Antibody substitutions against a bacterial toxin-antitoxin repressor

The antibody Fv covered a mostly helical surface on its target, the cytotoxic translational repressor of a bacterial toxin-antitoxin stability system. Leucines and aromatic rings sat there among lysines and glutamates, with a strand along one side.

Target sequence: MKWIIETTKKAGKQLNKLPESARLAYFTLAKEMELYGPYRTNWQHYGKLKNSDDCYHCHIVSGKPTYVVCWEIQDKKLKILEVYYVGTHENVPY

Starting Fv: VH: EVQLLESGGGLVQPGGSLRLSCAASGFTSSLAIMSWVRQAPGKGLEWVSAIYIKFGFTYYADSVKGRFTISRDNSKNTLYLQMNSLRAEDTAVYYCAKDDSHVDYWGQGTLVTVSS VL: DIQMTQSPSSLSASVGDRVTITCRASQSIGRLLNWYQQKPGKAPKLLIYAADILNSGVPSRFSGSGSGTDFTLTISSLQPEDFATYYCQQDYDSPLYTFGQGTKVEIK

This is the structural model for those sequences.
């Protein structure tokens, strides 16, 4: 059973502003999460955010700038997660 | 239920235009993609173009950029491929394909022949 | 572009034989690789996705394995209806798919 990948309206707008390479990297991550779940230890700088319940992040493009994705597990039983940030490392919400 | 039905193929002279249609329904994923994949006679599969249904982002193979336009009409559940400035090397069976987590449904294909 | 190279280009085998087809990616694609079967005059049919997950309705004699750059499709006991061309396809750089060149399987 696959995971449901939701995006906030803010994250959806952020996807529109990404350069093509970062947007493609995001969709690779999203497909992996859909098939294999939110625990993406194979992605650079993957980790749980300490000041939150079930929020995670990773880097999708390293460089200038570095691009980061943040997501929250909404429901482990129903397999729902929500991406709430896709953008540069400078503006991450943690 | 997913049903994919292509139409609009035919014989056209070089430099001409055709519009292909693909009726499609039954999307479940927010990551769903519709794509066109072609196969020249006796050759392998070649990806042509794709669109993310929810987000509207479009992508094209280098061989068709500037000549082909992918679009959708959500009210009719129809995917389109507008093909302009056609060349002999565009001769192929054109398939539409649905990717709803993985590419799991293909249409039967529509033949496009570009010849004098 | 991620290039996909299949081997062999063609093979002949008898009913009941074990058949192995390989696919190599030009860079790591994790397990995001699909296998298709295509019979003459027909659209491709998905056999395996995510390297090793059998698609619904596909006979259990088909199996897939691999990760990273090297992938294998196996038919454990070839049947007459398995005469077809087989394609691998990377799904890592979605929606910018790349297909292998195909492997034609002929039954003696």

All structures and effects on binding described here were computed, not measured. Numbering is sequential along each chain. Antibody residues are labelled heavy or light, and all others belong to the target. Each mutant was built on and compared with the running best, initially the starting Fv.

1. Light L32W + light S94Y enlarged a CDR-L1 leucine that lay against target Lys31 and a CDR-L3 serine that grazed Leu24, Phe27 and Lys31. The modelled interface deteriorated sharply. No reliable binding geometry emerged, so crowding around Lys31 by the new rings is only a guess.

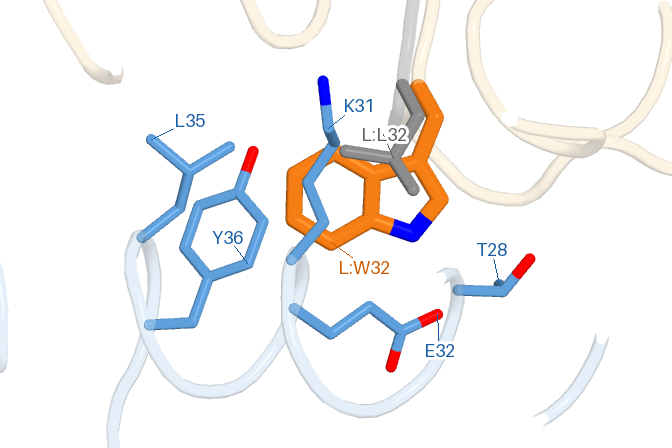
Light L32W overlaid on the earlier pose near target Lys31, Leu35 and Tyr36, with the old side chain gray, the new one orange and target residues blue. In every panel, a dashed line is a polar contact in that particular model; the text goes by what most predictions agree on, which may be fewer bonds.

2. Heavy S101R + light L32W replaced a CDR-H3 serine hydrogen-bonded to target Lys2, Glu34 and, through its own backbone, Lys31, along with the leucine beside Lys31. This mutant ranked far worse and could not be placed with confidence. Both replacements may have been too bulky.

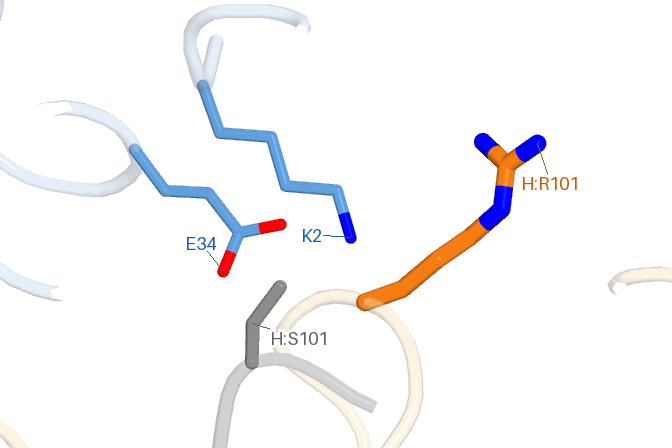
Heavy S101R overlaid on the earlier pose near target Lys2 and Glu34.

3. Light Y49L + light S94L put leucines in place of a framework tyrosine that brushed target Leu35 and the serine near Leu24, Phe27 and Lys31. The pair was expected to reduce affinity. The pose was uncertain, and such faint original contacts did not explain the loss.

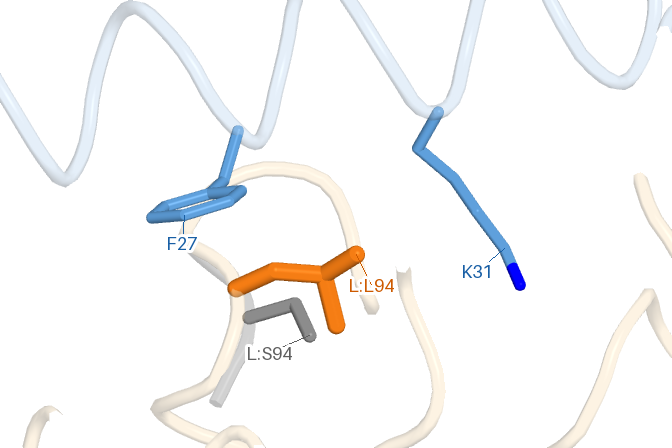
Light S94L beside target Phe27 and Lys31.

4. Heavy S29T + heavy Y59F altered a CDR-H1 serine hydrogen-bonded to target Glu34 and a CDR-H2 tyrosine resting on Glu20 and Leu24. The modelled interaction got weaker. Heavy Phe59 kept the packing, whereas heavy Thr29 hardly reached Glu34. The lost hydrogen bond is a plausible cause, though neither substitution was tested alone.

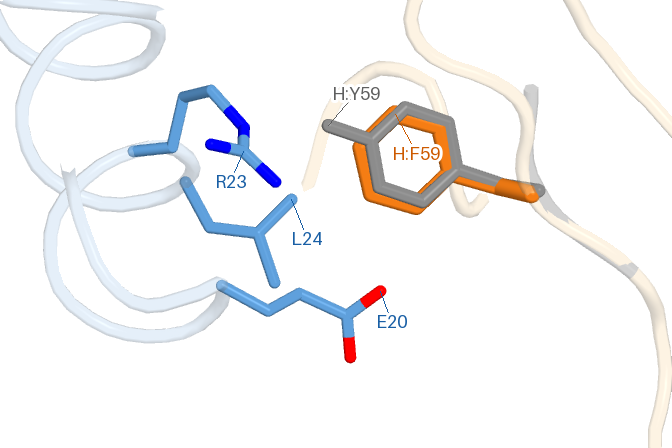
Heavy Y59F beside target Glu20, Arg23 and Leu24.

5. Heavy Y52N + light R31L exchanged a CDR-H2 ring lying against target Phe27 and a CDR-L1 arginine against Tyr36. The combination was computed to be highly unfavorable. It gave no trustworthy pose, but a small amide would probably cover Phe27 poorly.

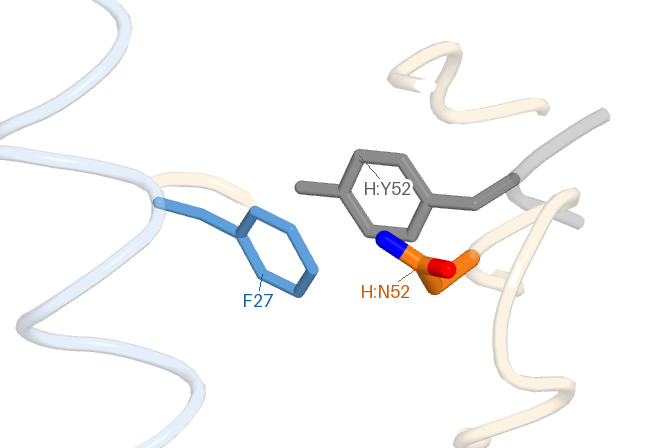
Heavy Y52N beside target Phe27.

6. Heavy L31V + light Y92Q shortened the CDR-H1 leucine spanning target Phe27, Ala30 and Glu34, and replaced a CDR-L3 tyrosine that met Thr28 through packing and a backbone hydrogen bond. The mutant ranked far worse. Its contacts were unresolved, although lost nonpolar coverage at either site could be responsible.

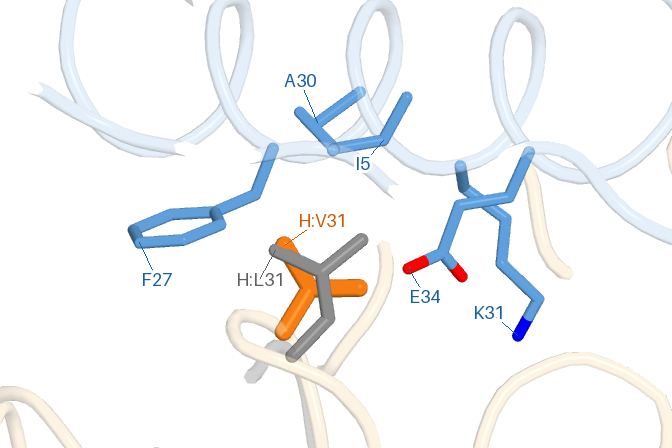
Heavy L31V among target Phe27, Ala30 and Glu34.

7. Heavy Y59W + heavy S101R enlarged the tyrosine on target Glu20 and Leu24 and the serine bonded to Lys2, Lys31 and Glu34. The modelled interaction became much weaker, with no dependable pose. Both mutants containing heavy Arg101 had now fared badly, suggesting, without proving, that a long cation fitted poorly near those lysines.

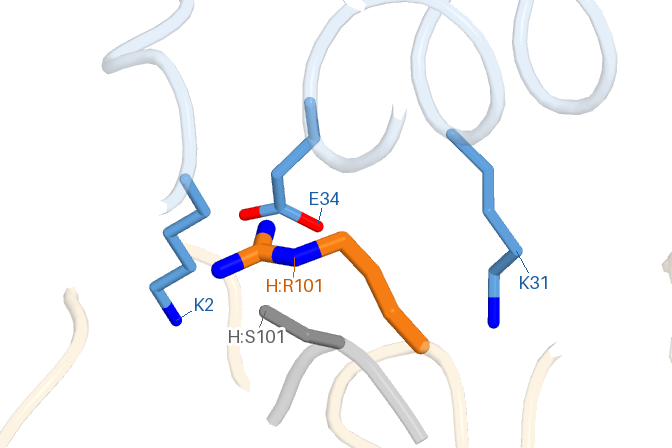
Heavy S101R overlaid on the earlier pose near target Lys2, Lys31 and Glu34.

8. Heavy D99G + light R31A removed a CDR-H3 carboxylate salt-bridged to target Lys31 and trimmed the arginine on Tyr36. Together they were expected to reduce affinity greatly. No clear complex emerged. Losing the charge pair may have mattered, and glycine could also have loosened the loop.

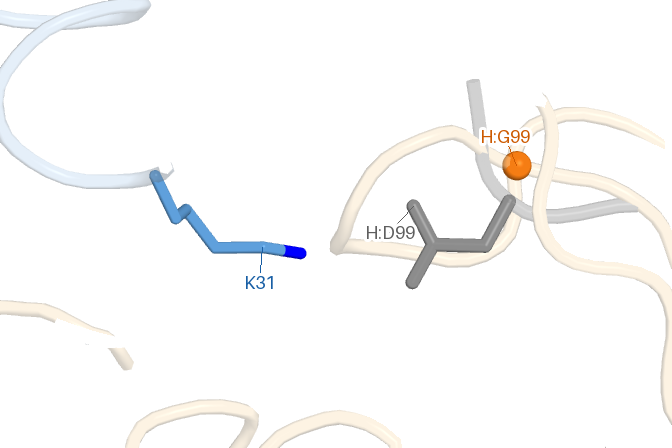
Heavy D99G overlaid on the earlier pose near target Lys31.

9. Heavy L31I + light P95D changed the leucine over target Phe27, Ala30 and Glu34 and a CDR-L3 proline skimming Leu24. The modelled interface deteriorated severely, leaving the pose in doubt. Like valine, isoleucine branches close to the backbone and may have fitted badly, but replacing proline with an acid near Leu24 was equally suspect.

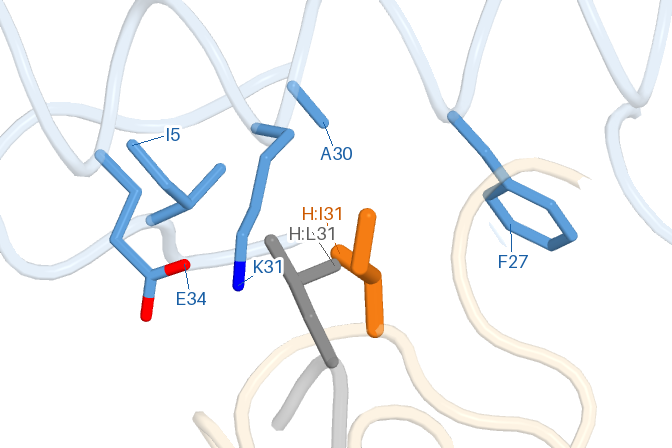
Heavy L31I among target Phe27, Ala30 and Glu34.

10. Heavy F55Y + light S94P added a hydroxyl to the CDR-H2 ring on target Leu15 and Phe27 and replaced the serine grazing Leu24, Phe27 and Lys31. The modelled interface improved, and this became the running best. Heavy Tyr55 kept its packing and hydrogen-bonded to Thr7, while light Pro94 settled against Lys31. Heavy His102 and light Tyr49 gained contact with Leu35. Meanwhile, heavy Ser29 lost its bond to Glu34, and Lys31 lost its links to the heavy Ser101 backbone and light Asp91. The added hydrogen bond, a stiffer CDR-L3 or both presumably outweighed those losses.

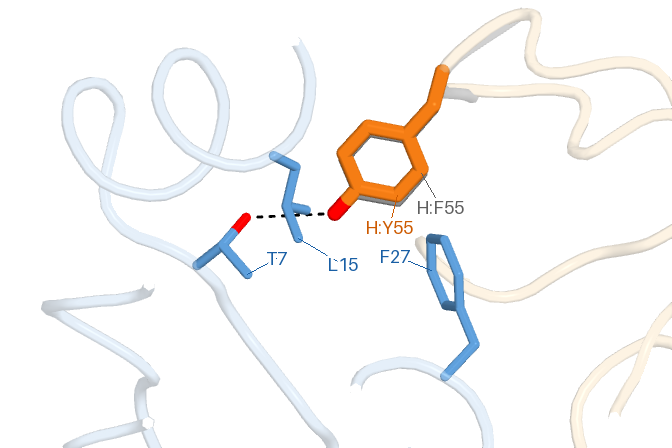
Heavy F55Y beside target Thr7, Leu15 and Phe27.

11. Heavy Y52E + heavy Y59R put charges in place of the tyrosines covering target Phe27, Glu20 and Leu24. This was computed to be strongly unfavorable. The pose was unreliable, but any pairing of arginine with Glu20 probably could not repay stripping rings from a hydrophobic patch.

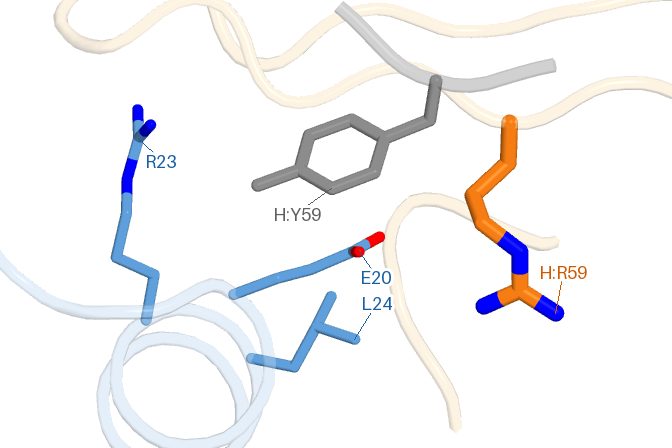
Heavy Y59R beside target Glu20, Arg23 and Leu24.

12. Heavy S30F + heavy F57S changed a CDR-H1 serine hydrogen-bonded to the target Ile5 backbone and a CDR-H2 ring nestled against Leu15, Asn16, Arg23 and Phe27. The mutant ranked far worse and had no convincing pose. It likely sacrificed both a polar anchor and broad packing.

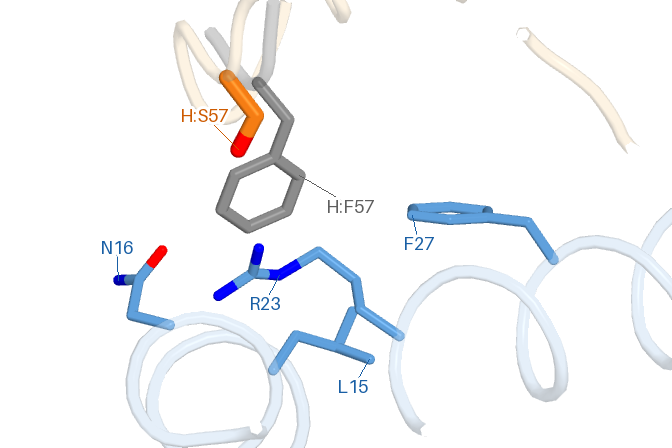
Heavy F57S overlaid on the earlier pose near target Leu15, Asn16, Arg23 and Phe27.

13. Heavy H102Y + light A50K replaced a CDR-H3 histidine that contacted target Lys2 and Leu35 and hydrogen-bonded to Glu34, plus a CDR-L2 alanine against Leu35. The modelled interaction weakened greatly. New contacts could not be assigned, though space around Leu35 may have been too tight for larger residues.

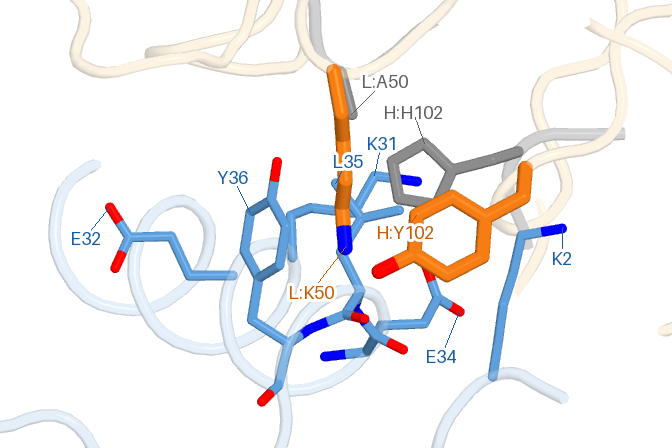
Heavy H102Y + light A50K overlaid on the earlier pose near target Lys2, Glu34 and Leu35.

14. Light Y49R + light P95D swapped the framework tyrosine, by now against target Lys2 and Leu35, and the proline skimming Leu24. A large reduction in affinity was expected. With no credible pose, repulsion from Lys2 and a distorted CDR-L3 both remained conjectures.

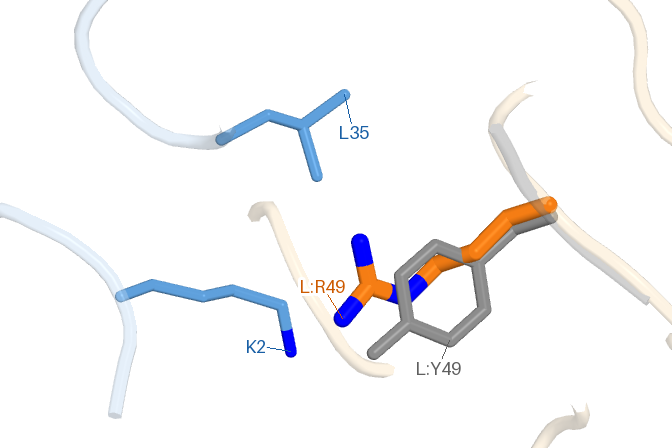
Light Y49R overlaid on the earlier pose near target Lys2 and Leu35.

15. Light R31T + light D93L neutralized an arginine that now only brushed target Tyr36 and a CDR-L3 aspartate at the fringe of Leu24 and Thr28. The modelled interaction got much stronger, and both substitutions were carried forward. Light Thr31 hydrogen-bonded to Tyr36, while light Leu93 scarcely met Thr28. The heavy Ser29 bond to Glu34 and light Asp91 salt bridge to Lys31 returned, although heavy Leu31 lost its packing with Ile5, as did light Tyr49 with Leu35. A short hydroxyl side chain may have suited Tyr36, but removing the acid could also have helped.

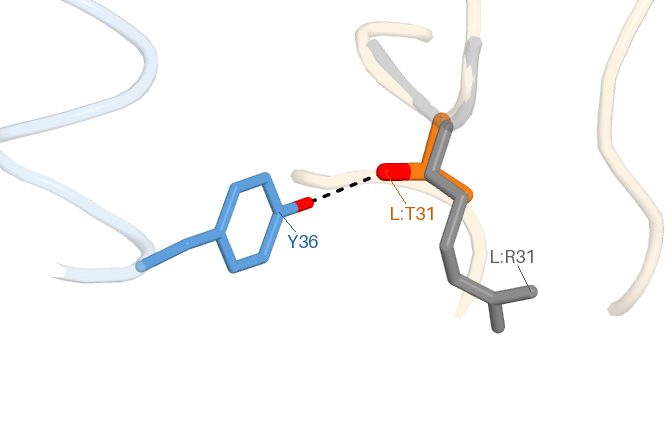
Light R31T beside target Tyr36.

16. Heavy D104F + light G30S changed CDR-H3 and CDR-L1 residues with no persistent target contact. The pair was expected to enhance affinity and joined the running best. Neither new residue engaged the target steadily. Elsewhere, heavy Leu31 gained packing with Ile5 and Lys31, and the heavy Ser101 backbone bonded to Lys2, while light Asp91 lost its salt bridge and light Tyr92 its packing with Thr28. The contacts offered no clear explanation, though loop shape may have shifted.

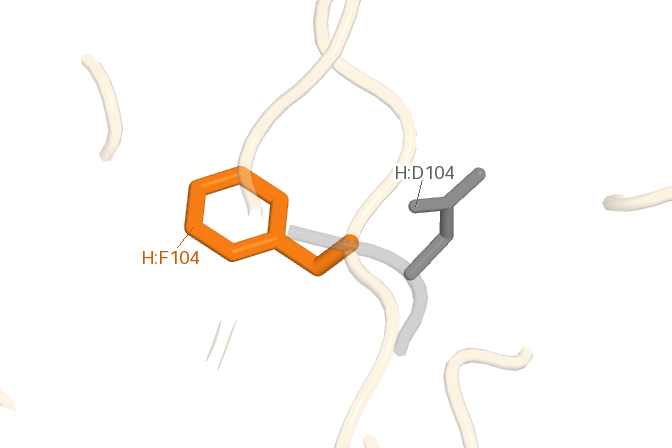
Heavy D104F, with no target residue close enough to draw.

17. Heavy S101N + heavy H102N replaced a serine that lay against target Lys2 and a histidine that touched Lys31, Glu34 and Leu35 while bonding to the Lys31 backbone. The mutant ranked worse. Heavy Asn101 kept only a backbone bond to Lys2, and heavy Asn102 hydrogen-bonded to Lys31 and Glu34 while still contacting Lys31 and Leu35. Light Asp91 regained Lys31 and light Ala50 met Leu35, but heavy Ser29 lost its bond to Glu34, light Tyr49 its bond to Lys2, and heavy Leu31 its packing with Lys31. The new polar contacts apparently did not compensate for the disturbed fit.

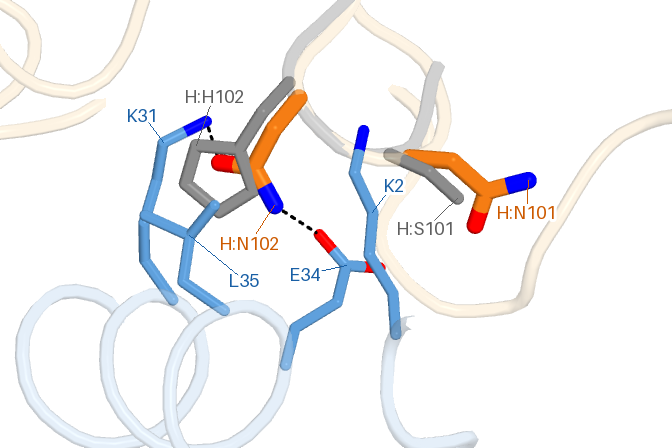
Heavy S101N + heavy H102N beside target Lys2, Lys31, Glu34 and Leu35.

The overall best was mutant 16, carrying heavy F55Y + D104F and light G30S + R31T + D93L + S94P. It ranked far better than the start, and its interface was predicted with confidence.

Final Fv: VH: EVQLLESGGGLVQPGGSLRLSCAASGFTSSLAIMSWVRQAPGKGLEWVSAIYIKYGFTYYADSVKGRFTISRDNSKNTLYLQMNSLRAEDTAVYYCAKDDSHVFYWGQGTLVTVSS VL: DIQMTQSPSSLSASVGDRVTITCRASQSISTLLNWYQQKPGKAPKLLIYAADILNSGVPSRFSGSGSGTDFTLTISSLQPEDFATYYCQQDYLPPLYTFGQGTKVEIK

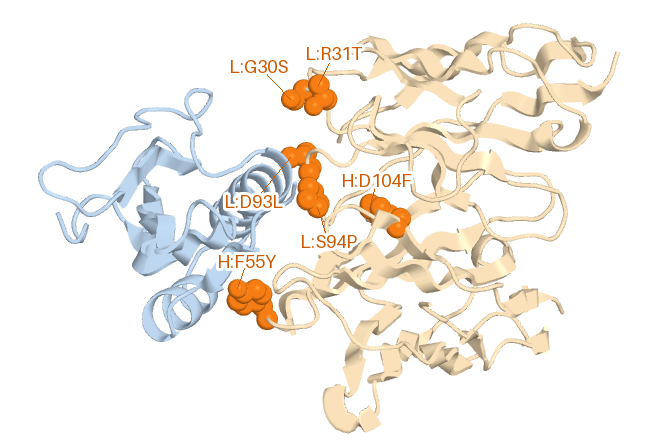
The final complex, with the target pale blue, the antibody pale orange and side chains that differ from the start as orange spheres.

For this target, the predictions favored aromatic rings at heavy 52, 55, 57 and 59 over the Leu15, Leu24 and Phe27 patch, with heavy Tyr55 also reaching Thr7. They favored leucine at heavy 31 against the helix, and serines at heavy 29 and 30 for Glu34 and the Ile5 backbone. Target Lys31 was best served by an acid at heavy 99, flanked by heavy His102 and light Pro94. At the edges, small heavy Ser101 and aromatic light Tyr49 met Lys2, and a short hydroxyl side chain at light 31 met Tyr36.

The predictions argued against trading the CDR-H2 rings for small or charged residues, adding bulk around Lys31 and Leu35, placing arginine near Lys2, or replacing light Pro95 with an acid. Because substitutions always came in pairs, each single-position preference remains an inference.